A binder for this site on an eL8/eL30/eS12/Gadd45 family ribosomal protein faced a mixed chemical problem. Nonpolar side chains, which favor burial, lay beside charged ones, which need either water or a polar partner. The starting point was a helical minibinder of 81 residues.

Target sequence: MGKIKHESDSIKQESGDTSVKGETVDELSYEEKVANCNEISKPMASKKLAKKCYKLVKKAMKQKSFARCGLKDVQKRIRKGETGIVVFAGDIWPLEIMCHLPIVCEDKDIPYVYVPSRKDLGAAMGVKRGCLTVLIRPHDEYKDSYSELHEEIKHLGVAL

Starting binder: SSRYEREERQFRRDYRLFNDFLRFLIRNGLGTVRNFERRFPEFVREYRIAPSFARLFGRRLGALSDAEFRRFLRRFYRSTQ

Backbone model:
């Protein structure tokens, strides 16, 4: 009855996961990402809030030194008296290094929030390996977006 | 900078003691939020745990369901092996 179309079953695979265009790079659903987080990664952003965080990070990246990735750098800047918003990744183990910075933030009255994927946070920063934490500093170029997000996250911290 | 060094040393000390406390709960079959809430204040007092550390972990772990708390303890135990 017909020849077998054997040669059509080849699967082409060309994964380009080096994109830094600000789209999420993690294939899991938002709920699956949250389920992978440690249970004390609180407050955890809603999907909508996480998108706002990634958008603001990208805006801050356009201003030299106004979005900073790195646990040590962020802690140092906050201790020097810099203000901002801190975004943590919640899918980090072991907890030891990540648990001190929330304490520093609370002592300095710095609002902070968790997002569920270090890969997605890293994508917003243009870092393929992922980011554990980001400090977003205030700037006139994104003043309205910053102020809105700052207040929203601050109210999440009050609920804790 | 010497203030920050003291704060980091206090955190590391408190975290090590907290690891031992969580292992005690695991080993003795006390993996419920109720047992945590009963014993955590005693732990904080006895070992003079920093108030900020106690607030962070007390609030977050105390808000978990027992299922979530047991899952946290399992993940914690695996991560410290």

All structures and effects below came from computer prediction, and none was confirmed by experiment. Each mutant was built from, and compared with, the best design so far, called the incumbent. Swapped residues always belonged to the binder.

## Mutant 1

The swaps were Y4->Q, L56->M and S79->F. Y4, in helix 1, had hydrogen-bonded to the backbone of target R79. L56, in helix 3, had touched target I103, and S79, in helix 4, target W93 and P94.

Predicted binding was much weaker. Q4 lacked the hydrogen bond, and although M56 added target C99, F79 lost P94. The binder also moved, breaking the salt bridges of its E8 and R60, which may explain the loss.

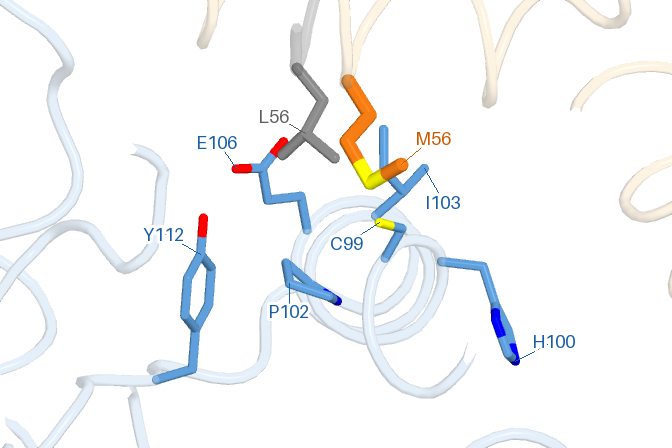
L56->M near target C99 and I103, with the old side chain gray, the new one orange and target residues blue. Each close-up shows one of several predicted models, with close polar atoms joined by dashes; the description keeps to bonds found in a majority of the models.

## Mutant 2

This mutant combined E8->N, R60->K and E68->F. E8, in helix 1, had bonded to target Q75 and R79. R60, in helix 3, had engaged target I40, K42, E106, Y112 and Y114, while E68 only grazed target E39.

The swaps were predicted to weaken binding greatly. The binder could not be placed reliably, so no new contacts could be read. Removing E8's charge was one possible cause.

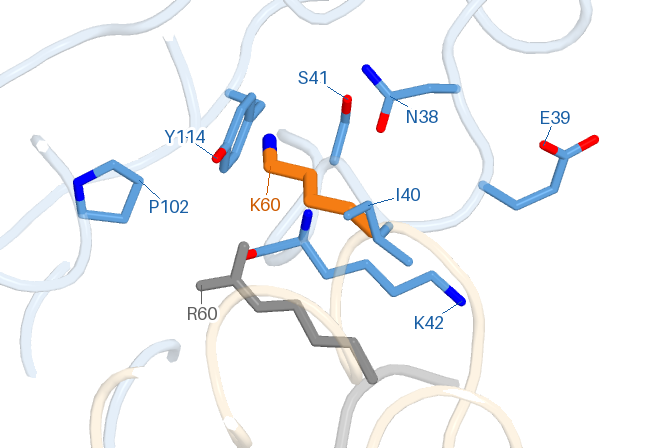
R60->K, overlaid on the earlier pose, near target I40, K42 and Y114.

## Mutant 3

E8->Q came with R75->P and F76->G in helix 4. E8 had paired with target R79. R75 had bonded to target E39 and the backbone of A35 and C37, and F76 had brushed target W93.

Predicted binding was far weaker. The binder shifted, Q8 hydrogen-bonded to target H100, and neither P75 nor G76 held a contact. Proline and glycine both destabilize helices, probably compounding the lost salt bridges.

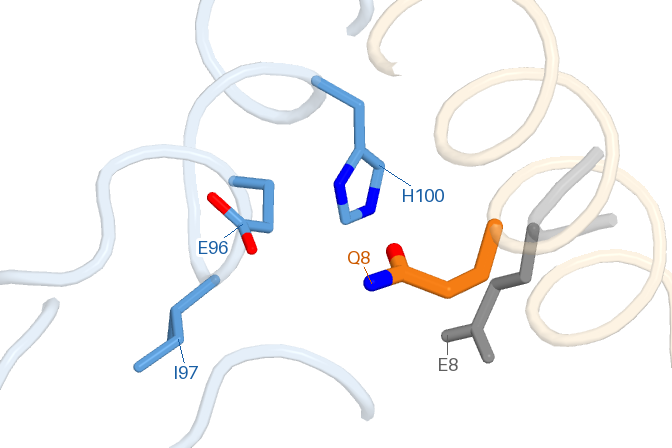
E8->Q near target E96 and H100, with the old binder overlaid on the new pose.

## Mutant 4

The next swaps were Y4->L, F72->Y and R75->Q. Y4 had met target R79, and R75 target E39. F72, in helix 4, had nestled among target E39, I40, W93 and L95.

Together they were predicted to weaken binding sharply. L4 touched target Q75 instead, Y72 lost W93 and L95, and the binder's new Q75 only skimmed the surface. Neutral glutamine could not replace arginine's salt bridge, a plausible contributor.

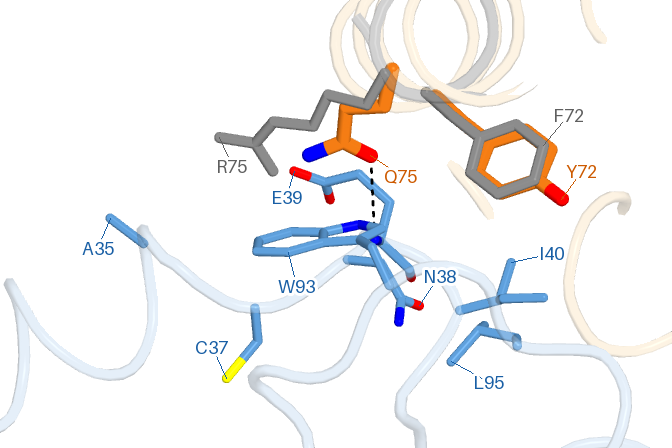
R75->Q and F72->Y near target E39, I40, W93 and L95.

## Mutant 5

This mutant carried Y4->D, G31->M and F57->L. Y4 had rested against target R79, G31 lay in a loop without lasting target contact, and F57, in helix 3, had touched target I40 and C99.

Predicted binding was stronger, and all three swaps entered the incumbent. D4 stayed against R79, L57 kept only C99, and M31 made no contact. Elsewhere, binder R12 paired with target E96 and binder F18 reached target L95. A negative charge beside R79 may have helped, though no swap was tested alone.

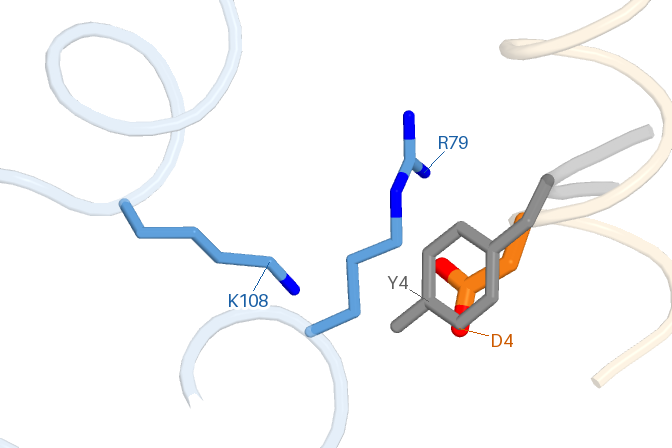
Y4->D near target R79 and K108.

## Mutant 6

R60->N was joined by R71->S and R78->E in helix 4. R60 had formed a salt bridge with target E106, and R71 with target E39. R78 had no regular partner.

Predicted binding was about the same, and the incumbent stayed. N60 hydrogen-bonded to the backbone of target I40, S71 bonded to E39, and E78 remained free. Neither salt bridge seemed essential, perhaps because hydrogen bonds compensated.

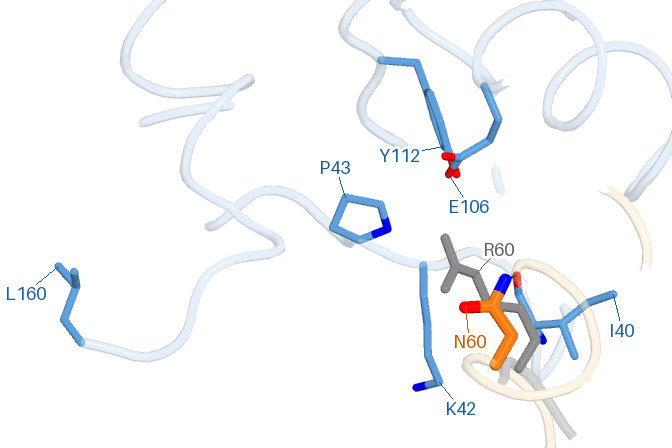
R60->N near target I40, K42, E106 and Y112.

## Mutant 7

The swaps were R3->E and R12->D in helix 1, and F53->L in helix 3. R3 had sat near the like charge of target K108, R12 had paired with target E96, and F53 had touched target I103.

The result was much weaker predicted binding. L53 kept I103, but neither acid found a partner, and binder F11 lost target E96 and C99. Repulsion between D12 and E96 may have loosened helix 1.

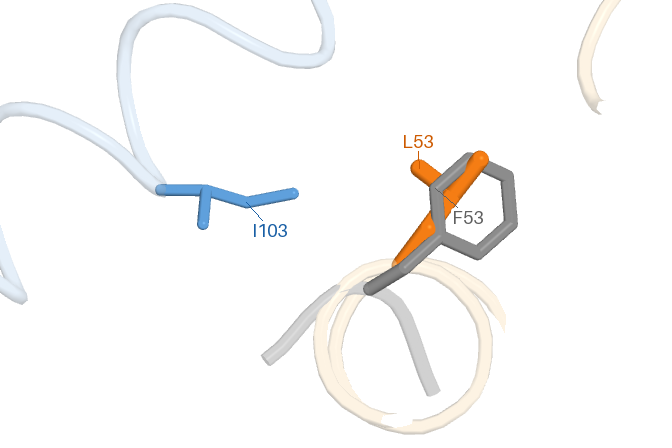
F53->L beside target I103.

## Mutant 8

Here D4->Q, E8->T and R75->A were combined. D4 and E8 had both met target R79, and R75 had engaged target C37, E39 and W93.

Neutralizing all three was predicted to weaken binding severely. The binder settled differently, with Q4 touching R79, T8 hydrogen-bonding to it, and A75 retaining only W93. Lost charge pairing in both helices was the likely reason.

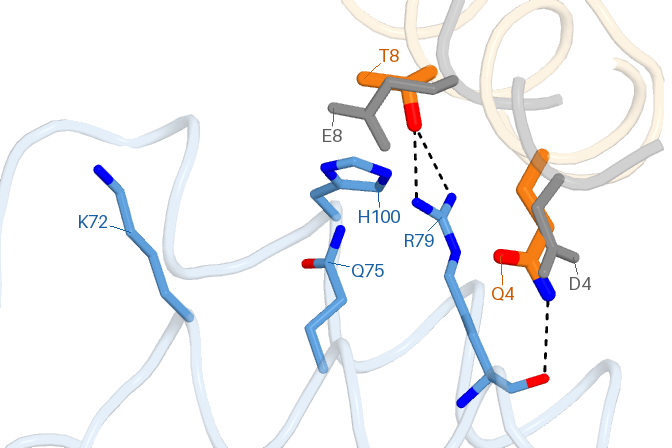
E8->T and D4->Q near target Q75, R79 and H100.

## Mutant 9

This mutant made R59->Y, L64->Q and F76->W. R59, in helix 3, had paired with target E106. The loop residue L64 had leaned on target E39, and F76 on target L95.

Predicted binding was far weaker, and no dependable arrangement of the complex emerged. With no new contacts to inspect, the cause remained open.

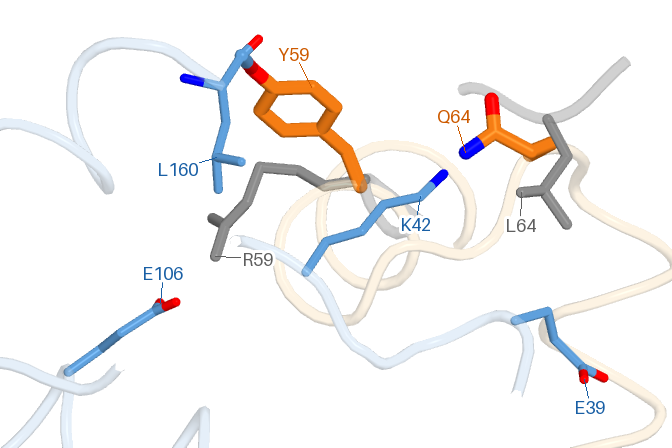
R59->Y and L64->Q near target E39, K42 and E106.

## Mutant 10

F11->Y and Y15->Q, both in helix 1, accompanied R60->K. F11 had covered target E96, C99, H100 and I103. Y15 had touched target L95, E96 and C99, and R60 had paired with target E106.

Predicted binding was essentially unchanged, so none was kept. Y11 added backbone hydrogen bonds to E96 and H100, Q15 retained only E96, and K60 bonded to target I40 and Y114. Gains may have offset losses. Lysine's tolerance here suggested that other swaps had hurt mutant 2.

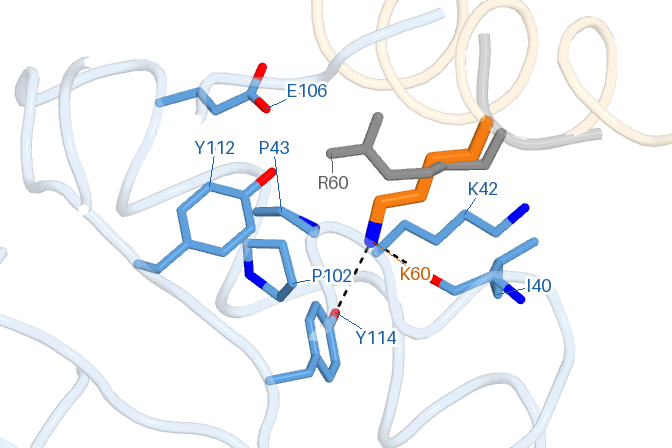
R60->K near target I40, E106 and Y114.

## Mutant 11

The swaps were E8->P, R60->V and E68->L. E8 had bonded to target Q75, R79 and H100, R60 to target K42, E106 and Y112, and E68 had lain at the edge of target E39.

They were predicted to weaken binding greatly, and the binder's placement became uncertain. Proline probably both removed a useful charge and distorted helix 1, while valine offered no side-chain hydrogen bonds.

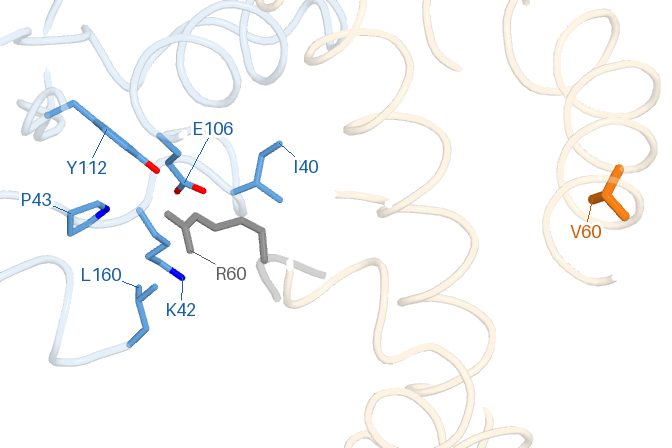
R60->V, overlaid on the earlier pose, near target I40, K42 and E106.

## Mutant 12

R3->I, L56->I and R59->Y came next. R3 had been near target K108, L56 had covered target C99, P102 and I103, and R59 had paired with target E106.

Predicted binding was much weaker. I3 made no contact, I56 traded C99 for E106, and Y59 turned to target V158 and L160. Binder L57 also lost C99, and binder R60 its salt bridge, suggesting that helix 3 fitted less well.

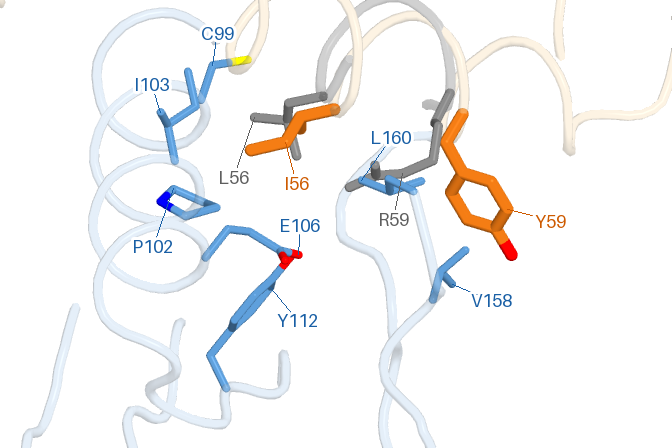
L56->I and R59->Y near target P102, I103, E106 and L160.

## Mutant 13

This mutant combined E8->D, R60->Y and R75->F. The old residues had formed salt bridges with target R79, E106 and E39, respectively.

Far weaker binding was predicted. The shorter D8 kept R79 but lost the hydrogen bonds to target Q75 and H100. Y60 bonded to target K42 and Y112, while F75 touched only target W93. Aromatic bulk apparently could not make up for the missing polar contacts.

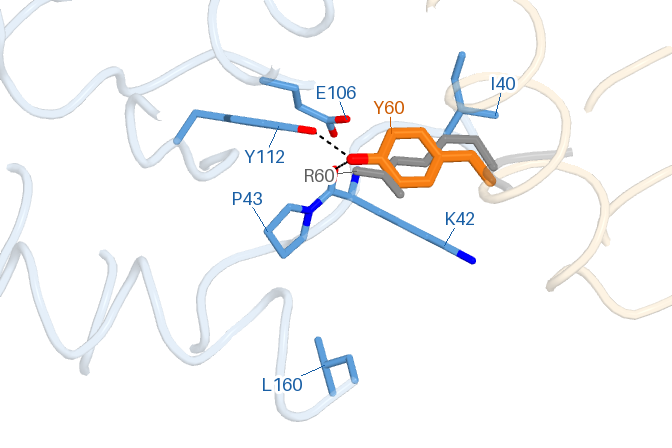
R60->Y near target I40, K42 and Y112.

## Mutant 14

L56->F was made alone. The leucine had lain against target C99, P102 and I103.

The swap was predicted to strengthen binding and joined the incumbent. F56 touched the same residues, so its broader ring probably covered this nonpolar patch more fully. Binder S52 gained a hydrogen bond to target D107. The salt bridges of binder R12 and R59 disappeared, suggesting that neither was indispensable.

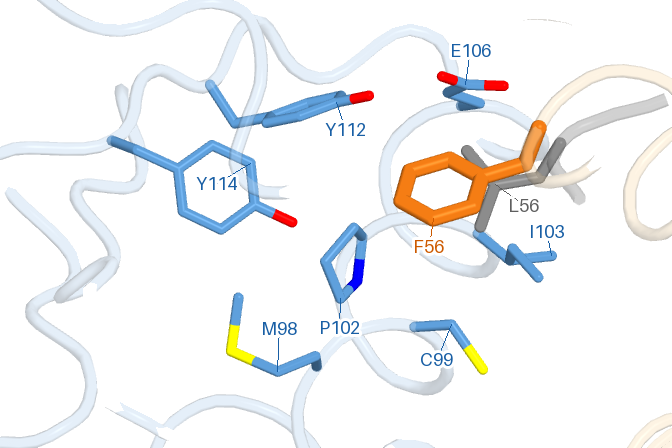
L56->F near target C99, P102 and I103.

## Mutant 15

The swaps were F11->I, R71->H and F72->Y. F11 had spanned target E96, C99, H100 and I103, R71 had paired with target E39, and F72 had touched target E39, I40 and L95.

Predicted binding was markedly weaker, by a wide margin. I11 lost E96 and C99, and H71 hydrogen-bonded to E39. Y72 gained target N38 and W93 but, as in mutant 4, left L95. Poorer nonpolar coverage was the likely cost.

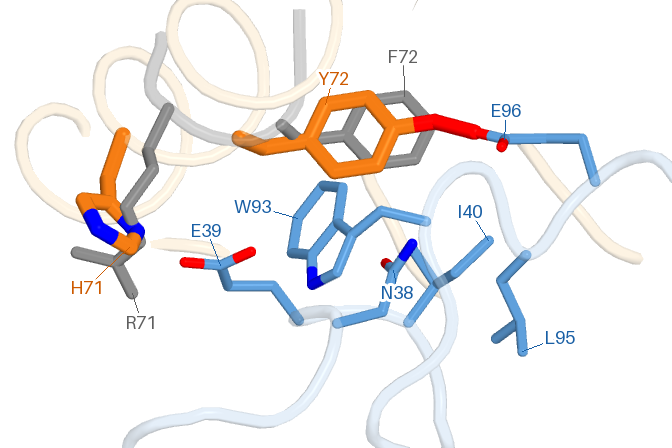
F72->Y and R71->H near target E39, I40, W93 and L95.

## Mutant 16

This mutant carried Y15->L, R71->S and Y77->E. Y15 had touched target L95 and E96, R71 had paired with target E39, and Y77, in helix 4, had no lasting partner.

Predicted binding was stronger, and the mutant became the incumbent. L15 kept both neighbors, S71 hydrogen-bonded to E39, and E77 stayed free, while binder E7 gained a bond to target H100. Leucine may have suited nonpolar L95, but the contacts did not single out a cause.

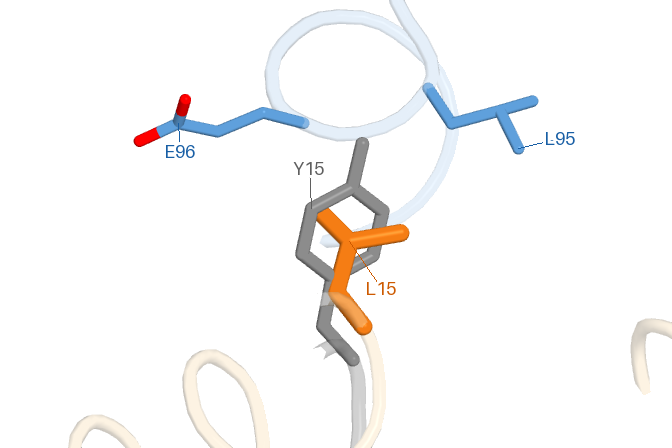
Y15->L beside target L95 and E96.

## What the predictions favored

The best design was mutant 16, which carried Y4->D, Y15->L, G31->M, L56->F, F57->L, R71->S and Y77->E. Its interface was modelled with confidence, and its predicted binding was far stronger than at the start.

Final binder: SSRDEREERQFRRDLRLFNDFLRFLIRNGLMTVRNFERRFPEFVREYRIAPSFARFLGRRLGALSDAEFRSFLRRFERSTQ

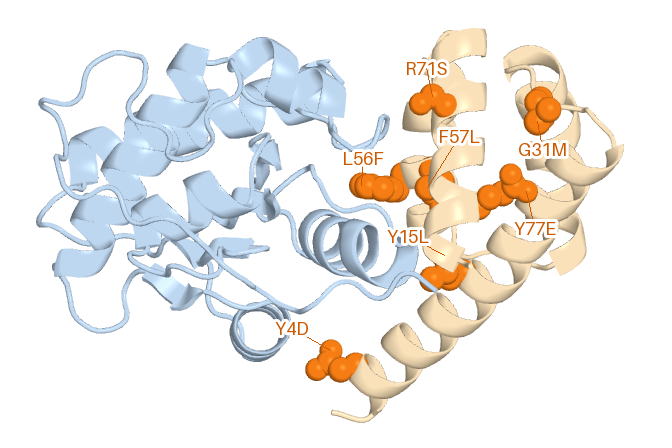
The final complex, with the target pale blue, the binder pale orange and side chains that differ from the start as orange spheres.

The predictions favored a nonpolar center. Aromatic rings at binder positions 11, 53 and 56 covered the target surface from C99 to I103, and L56->F was the only gain isolated to one swap. Binder L15, F18 and F72 gathered around target L95.

Around this center, they favored complementary charges: binder D4, E7 and E8 facing target R79, and binder R75 facing target E39 and W93. Binder position 60 accepted arginine, lysine or asparagine, each able to hydrogen-bond to the target backbone near I40, and serine sufficed at 71.

The changes to avoid were replacing binder E8 or R75, placing tyrosine at 59 or 72, and putting proline into a contacting helix. Each accompanied much weaker predicted binding whenever it was tried, though always alongside other swaps.